Antibody Fv variants against a YebF-like protein

The target is a YebF-like protein from Enterobacterales: MNKTGLGLAIALLTMAGLSTAAQAQEQRTAKVAQCAGLQPAEVAAQVKRDFLQNRITRWEADKKLLGTATPIAWVSPDAISGKDQVWQVPLRVRGTRLDTTYHVTLNCNSGEITYGAPQ

The starting Fv, with its heavy chain (HC) and light chain (LC) each numbered sequentially: VH: QVQLVQSGAEVKKPGASVKVSCKASGYTFTSSIMHWVRQAPGQGLEWMGRIVPYNGYTKYAPRLQDRVTMTRDTSTSTVYMELSSLRSEDTAVYYCARKTYMTFEPSFYWGQGTTVTVSS VL: DVVMTQSPLSLPVTLGQPASISCKSSQSVTDIGGNSFFNWFQQRPGQSPRRLIYEASNRDSGVPDRFSGSGSGTDFTLKISRVEAEDVGVYYCMQNMHFPLTFGQGTRLEIK

Structure prediction before any mutation:
Amino acid sequence: MNKTGLGLAIALLTMAGLSTAAQAQEQRTAKVAQCAGLQPAEVAAQVKRDFLQNRITRWEADKKLLGTATPIAWVSPDAISGKDQVWQVPLRVRGTRLDTTYHVTLNCNSGEITYGAPQ
Amino acid sequence: QVQLVQSGAEVKKPGASVKVSCKASGYTFTSSIMHWVRQAPGQGLEWMGRIVPYNGYTKYAPRLQDRVTMTRDTSTSTVYMELSSLRSEDTAVYYCARKTYMTFEPSFYWGQGTTVTVSS
Amino acid sequence: DVVMTQSPLSLPVTLGQPASISCKSSQSVTDIGGNSFFNWFQQRPGQSPRRLIYEASNRDSGVPDRFSGSGSGTDFTLKISRVEAEDVGVYYCMQNMHFPLTFGQGTRLEIK
Repeated sequence: MNKTGLGLAIALLTMAGLSTAAQAQEQRTAKVAQCAGLQPAEVAAQVKRDFLQNRITRWEADKKLLGTATPIAWVSPDAISGKDQVWQVPLRVRGTRLDTTYHVTLNCNSGEITYGAPQ
Repeated sequence: QVQLVQSGAEVKKPGASVKVSCKASGYTFTSSIMHWVRQAPGQGLEWMGRIVPYNGYTKYAPRLQDRVTMTRDTSTSTVYMELSSLRSEDTAVYYCARKTYMTFEPSFYWGQGTTVTVSS
Repeated sequence: DVVMTQSPLSLPVTLGQPASISCKSSQSVTDIGGNSFFNWFQQRPGQSPRRLIYEASNRDSGVPDRFSGSGSGTDFTLKISRVEAEDVGVYYCMQNMHFPLTFGQGTRLEIK
């Protein structure tokens, strides 16, 4: 049921304006280096770098949605919230077809990073 | 068109609390940050904090964090700022200000301001 | 807290002449990628503030092209190529890279 899943939950490939039920919010979780002690601007830089270097290059549906494999990404540090080294990061992304936002959770204690569906 | 309409002027005694509202229209409420900034008479701008309506998370200026609370109601597209234990130095015009983060041409709009006067 | 220091604090200008306002931050407000989290605001007498410049050099919507911003790191400049009567007011810089967000103390622009 990943990017090429079969069966009734396949609606996971539809990003713009909808998705069936719970599939509308498929999350993608990965591991990065632990990052405890960072300030919001440093967290912003970490998330932006991770997206551009490690994620979009492998996300075929997202590349198609954006129209490019090399979108512009931006994080406003004043929009970042955090508690106990768990950061909520709104990642703005500009493609050739679409501007969108990924709501990212970065746990700097564990190194776990989770990307919400583009919104 | 974007509009931020704040509640009316308030006169308070020292020790009371004030709650100022900021009703947003003309944009997607959860796609922006709402800042609160105040300006004492004849003085500059002081950032008080901000709330992210998407998740309700707040960040406050350290000088005010023990006395300020910001909340939002997504069903009415309204943000609230409450300042407790008022002092005369809290006399100011209080502004809400919206900043977008869903586009690369961000906008930054200010409400009309709410005058809060704290006097004995 | 990041201290934003403006100069001058008072700026009398003859109509039609250029004006320049400096703002220095006590810490860099530019990230490794060269993005500056730095803004200029204008407050006309009796009005709410209005953003003029975001990300150090980008004019906000509806801002005349006689306003320009430049700088990076800790040093930023707002320029008005030809001052008009409507430009009277107080100008504030603000950084949004570090919490708490902080403003400069303001520069009062007046027509002499």

All structures and outcomes here are computed predictions, and none rests on a binding measurement.

Candidate 1. With isoleucine in place of LC Phe37, the modelled interface deteriorates sharply. In the starting design, which serves as the baseline, the phenylalanine lies against target Trp74 and Pro77. The variant cannot be placed reliably on the target. Isoleucine is also hydrophobic, so the result suggests that the flat aromatic ring matters here.

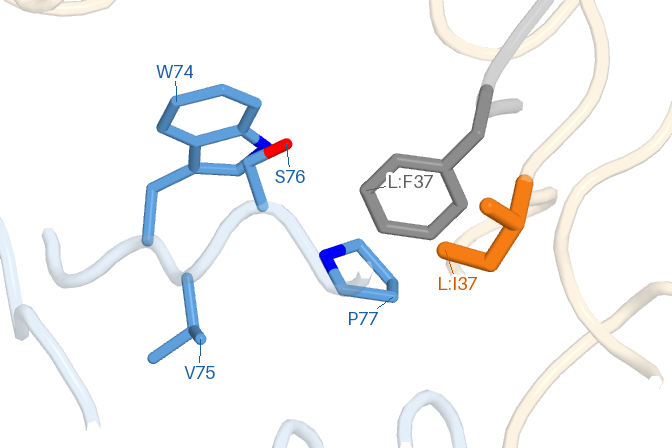
Isoleucine (orange) in place of LC Phe37 (gray), with target Trp74, Val75, Ser76 and Pro77 in blue. Only one of the repeated predictions is pictured each time, with dashes for its possible hydrogen bonds; the text follows the consensus of the predictions, so the two can differ.

Candidate 2. Serine in place of LC Phe99 gives a predicted loss. The phenylalanine rests against target Pro40 and Asp78, whereas the serine variant has no dependable modelled position. A small polar side chain probably cannot cover the surface that the ring does. The baseline is unchanged.

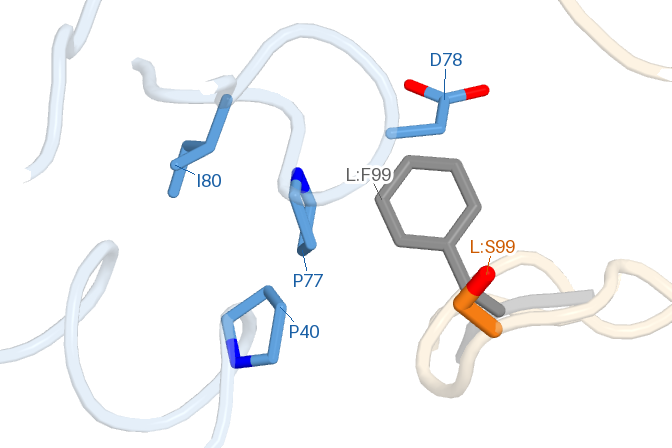
Serine in place of LC Phe99, with target Pro40, Pro77, Asp78 and Ile80.

Candidate 3. Tryptophan in place of LC Phe99 is inferior to the baseline by the score. The arrangement of the complex is uncertain, so it is unknown whether the larger ring still meets target Pro40 and Asp78. Taken with the serine result, this suggests a space that suits the size and shape of phenylalanine, which stays.

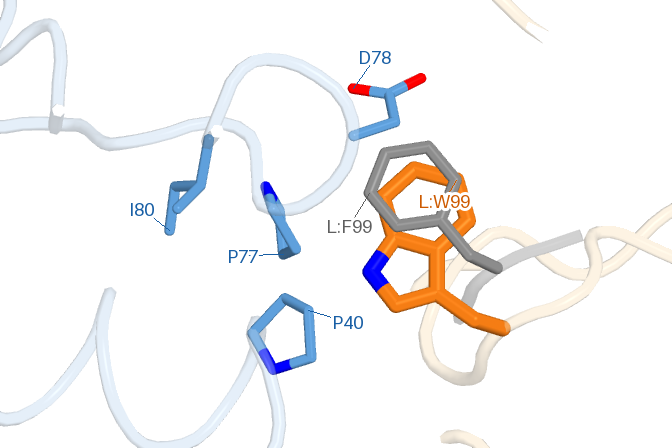
Tryptophan in place of LC Phe99, with target Pro40, Pro77, Asp78 and Ile80.

Candidate 4. Arginine in place of HC Lys99 brings a predicted gain. Both residues form a hydrogen bond to target Ser76 and a salt bridge with target Asp78. Elsewhere, HC Tyr101 gains contact with target Thr101. Arginine spreads its positive charge over a flat group rich in hydrogen-bond donors, which may engage the same partners with better geometry. This candidate becomes the baseline.

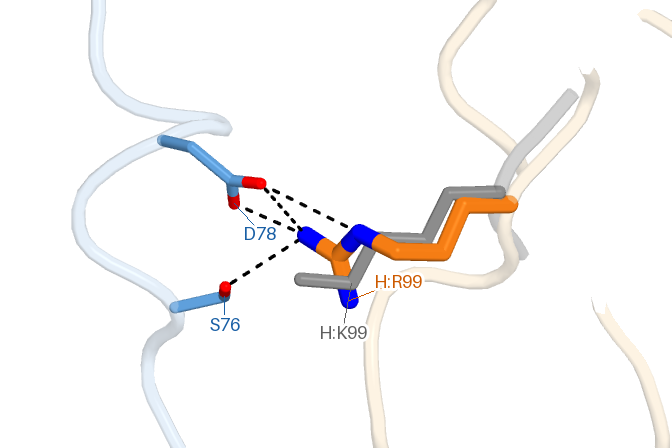
Arginine in place of HC Lys99, with target Ser76 and Asp78.

Candidate 5. Putting arginine in place of LC Asn96 causes a large predicted loss. The asparagine sits against target Asp78 and hydrogen-bonds to it, while the arginine variant yields no trustworthy complex. Although a positive charge might seem to suit an aspartate, HC Arg99 already pairs with this one, and another long cation may crowd the site. The asparagine is retained.

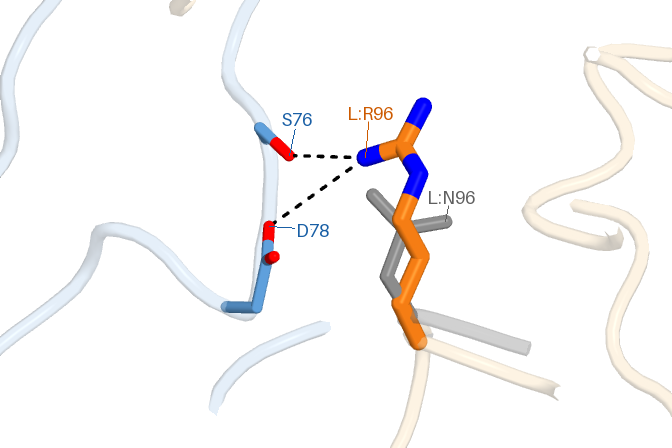
Arginine in place of LC Asn96, with target Ser76 and Asp78.

Candidate 6. Isoleucine in place of LC Phe37, now alongside HC Arg99, is far inferior by the score. The baseline's ring contacts target Trp74 and Pro77, and without it the placement of the Fv is again uncertain. The heavy-chain substitution evidently does not compensate, and the baseline stands.

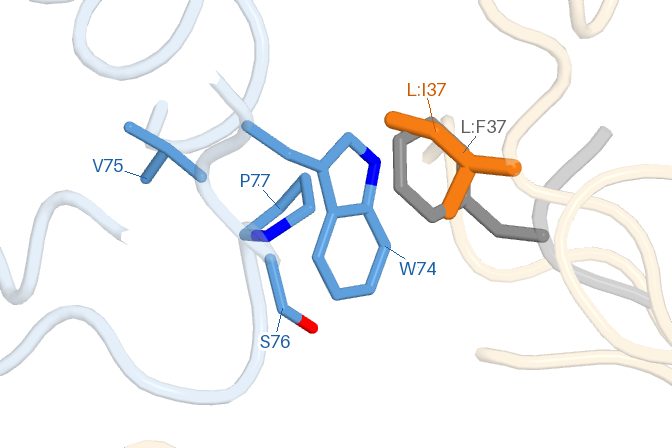
Isoleucine in place of LC Phe37, with target Trp74, Val75, Ser76 and Pro77.

Candidate 7. With arginine in place of HC Tyr54, the modelled interface improves. Arginine lies against target His103 as tyrosine does, but the surrounding contacts shift. HC Asn55 gains a hydrogen bond to target Ser81, and HC Tyr57 trades target Gln88 for Gly82 and Lys83. Contacts lapse between HC Tyr101 and target Thr101, and between HC Met102 and target Arg92. The benefit may come from the loop around HC position 54 settling differently on the target. The substitution joins the baseline.

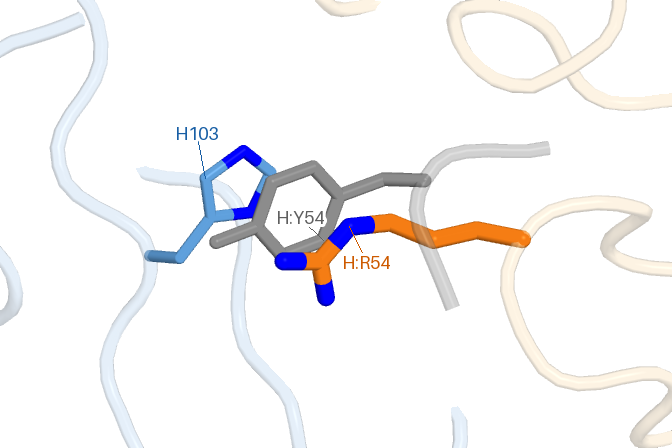
Arginine in place of HC Tyr54, with target His103.

Candidate 8. Arginine in place of LC Asn35 produces a predicted loss. Either side chain touches target Trp74, while a backbone hydrogen bond to target Arg92 passes from HC Thr103 to HC Met102. These small differences do not clearly explain the outcome. The baseline keeps its asparagine.

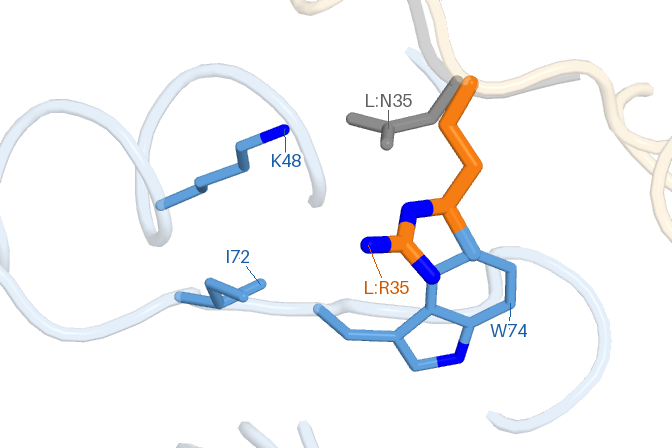
Arginine in place of LC Asn35, with target Lys48, Ile72 and Trp74.

Candidate 9. Phenylalanine in place of HC His35 is superior by the score. Histidine contacts target Asp78 and hydrogen-bonds to it, whereas phenylalanine only grazes that residue, so the contacts do not account for the gain. One possibility is that the ring fits better within the Fv, while the aspartate has enough other polar partners. The substitution is carried forward with HC Arg54 and Arg99.

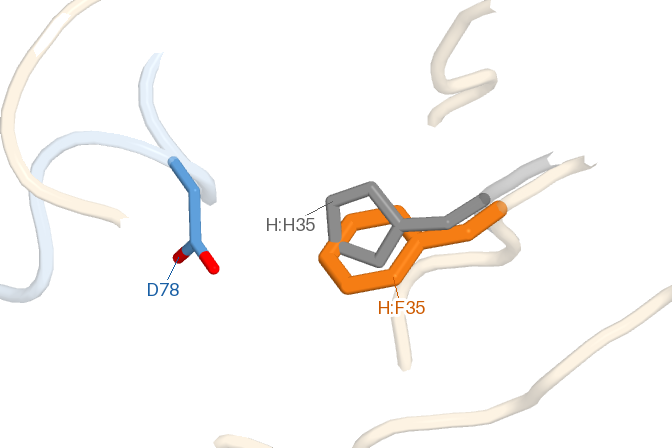
Phenylalanine in place of HC His35, with target Asp78.

Candidate 10. Aspartate in place of HC Thr100 leaves the modelled interface essentially unchanged. Neither residue makes a persistent contact with the target, which may be why a new negative charge is tolerated. The baseline keeps threonine.

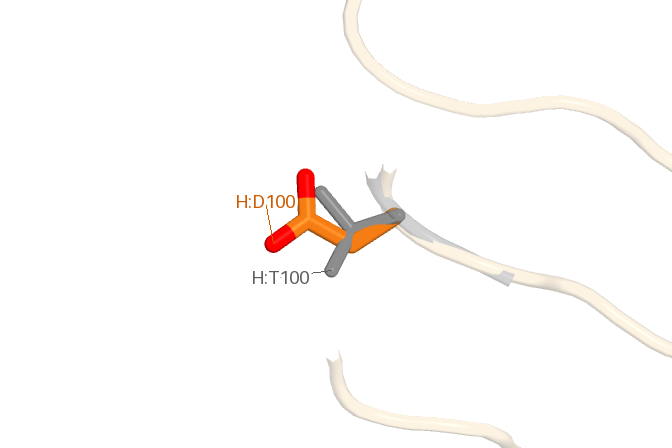
Aspartate in place of HC Thr100, with no target residue near enough to be drawn.

Candidate 11. With serine in place of HC Arg99, the predicted loss is large. The hydrogen bond to target Ser76 and the salt bridge with target Asp78 both disappear, and serine finds no lasting contact of its own. It carries no charge and is probably too short to reach these partners. Arginine remains in the baseline.

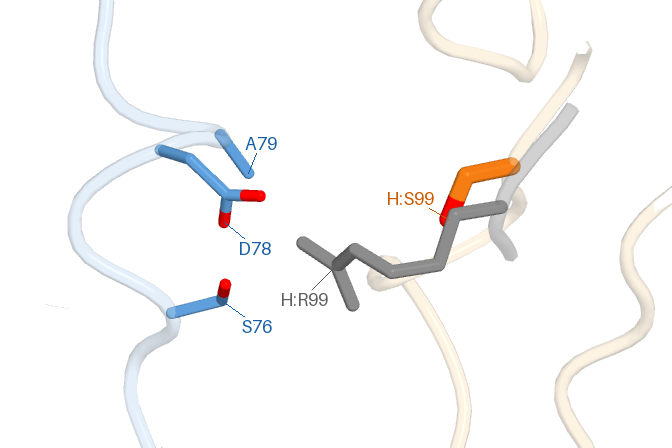
Serine in place of HC Arg99, with target Ser76, Asp78 and Ala79.

Candidate 12. Glutamine in place of HC Arg50 makes the modelled interface deteriorate severely. Arginine hydrogen-bonds to the backbone of target Asp78 and Ile80, and glutamine keeps only the link to Asp78. HC Tyr57 also loses target Lys83, although LC Phe37 picks up target Val75. Arginine's reach and charge may be needed to span the backbone oxygens along this stretch. The candidate is set aside.

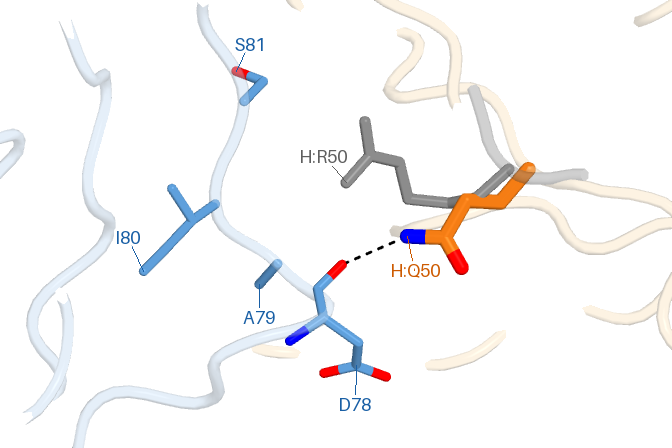
Glutamine in place of HC Arg50, with target Asp78, Ala79, Ile80 and Ser81.

Candidate 13. Aspartate in place of HC Arg99 is far inferior to the baseline by the score. Where arginine engages target Ser76 and Asp78, the variant gives no reliable geometry to inspect. Repulsion from target Asp78 is a likely cause, consistent with the preference for a long, positive side chain suggested by the other variants here. Arginine is kept.

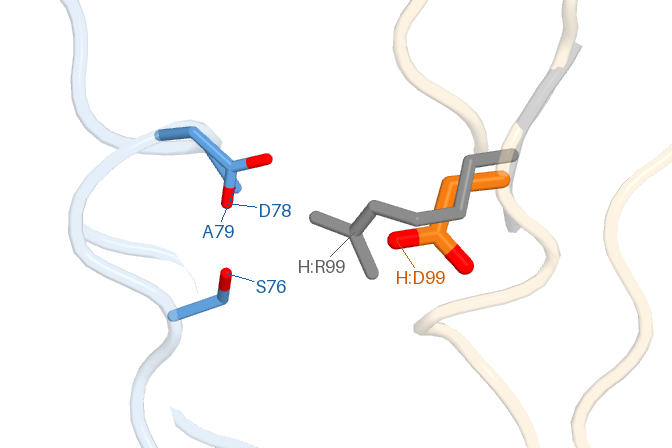
Aspartate in place of HC Arg99, with target Ser76, Asp78 and Ala79.

Candidate 14. Alanine in place of HC Val52 leads to a large predicted loss. Valine only brushes target Ala79 and Ser81, and alanine makes no consistent contact. The effects spread, however: HC Ile33 loses target Asp78, HC Asn55 loses its hydrogen bond to target Ser81, and HC Tyr57 exchanges target Lys83 for Gln88. Valine plausibly braces its neighbours in their contact positions, and it stays in the baseline.

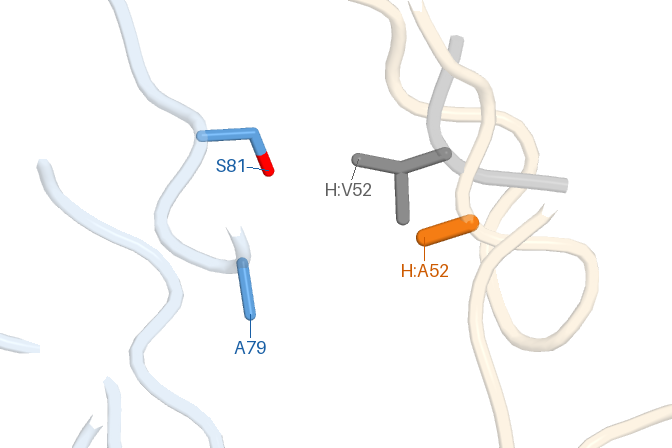
Alanine in place of HC Val52, with target Ala79 and Ser81.

Candidate 15. With lysine in place of LC Phe37, the modelled interface deteriorates greatly. Lysine preserves the contact with target Pro77 and adds a hydrogen bond to the backbone of target Val75, while LC Glu55 gains one to target Trp74. The contacts alone therefore do not explain the loss. Partly burying a charge may be costly, and since isoleucine also fares poorly, the missing ring is the likely common factor. The baseline is unchanged.

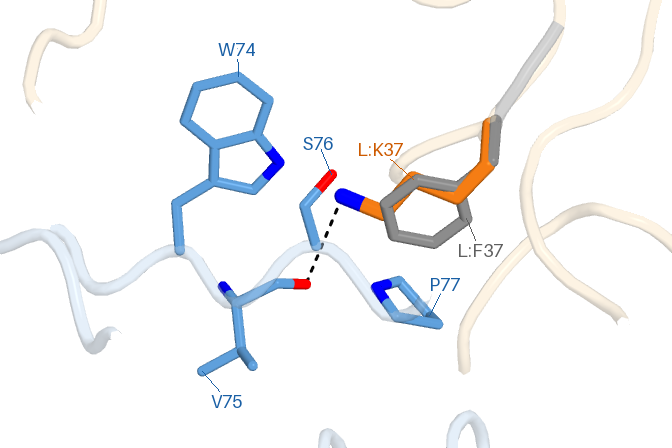
Lysine in place of LC Phe37, with target Trp74, Val75, Ser76 and Pro77.

The best design overall is candidate 9, which is far superior to the start by the score. It carries phenylalanine in place of HC His35, arginine in place of HC Tyr54 and arginine in place of HC Lys99, with the light chain unaltered.

Its sequence is: VH: QVQLVQSGAEVKKPGASVKVSCKASGYTFTSSIMFWVRQAPGQGLEWMGRIVPRNGYTKYAPRLQDRVTMTRDTSTSTVYMELSSLRSEDTAVYYCARRTYMTFEPSFYWGQGTTVTVSS VL: DVVMTQSPLSLPVTLGQPASISCKSSQSVTDIGGNSFFNWFQQRPGQSPRRLIYEASNRDSGVPDRFSGSGSGTDFTLKISRVEAEDVGVYYCMQNMHFPLTFGQGTRLEIK

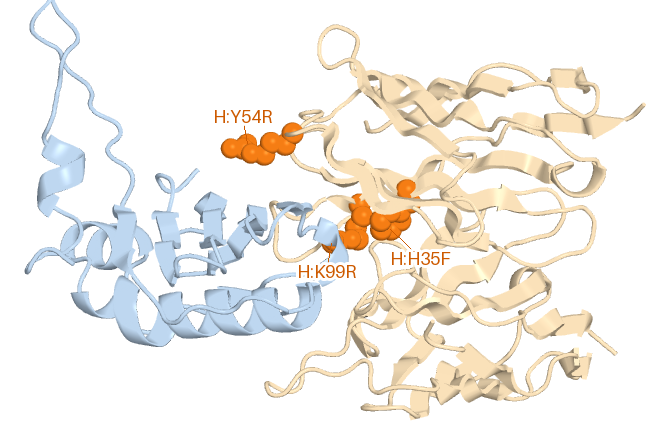
The whole final complex, with the target in pale blue, the Fv in pale orange and the side chains that differ from the start as orange spheres.

The predictions favor a binder built around target Asp78 and the stretch from Ser76 to Ser81. Arginine is preferred at HC 99, to pair with target Asp78 and Ser76, and at HC 50, to reach the target backbone. LC 96 suits a compact, neutral hydrogen-bonding residue, asparagine. Not every polar contact with the aspartate is needed, since phenylalanine is preferred to histidine at HC 35.

Around this centre, the models favor phenylalanine at LC 37 against target Pro77 and at LC 99 against target Pro40. They also favor arginine at HC 54, which in the final model hydrogen-bonds to target His103, and valine at HC 52, apparently as support. HC Phe104 covers a strand surface that includes target Ile72, Trp74 and Arg92, although no candidate tests it.

The predictions argue against a short neutral or acidic residue at HC 99, shortening HC Arg50 or Val52, replacing the rings at LC 37 and 99, and adding arginine at LC 35 or 96. Extra charge or an extra hydrogen bond appears to help only where the side chain also fits its surroundings.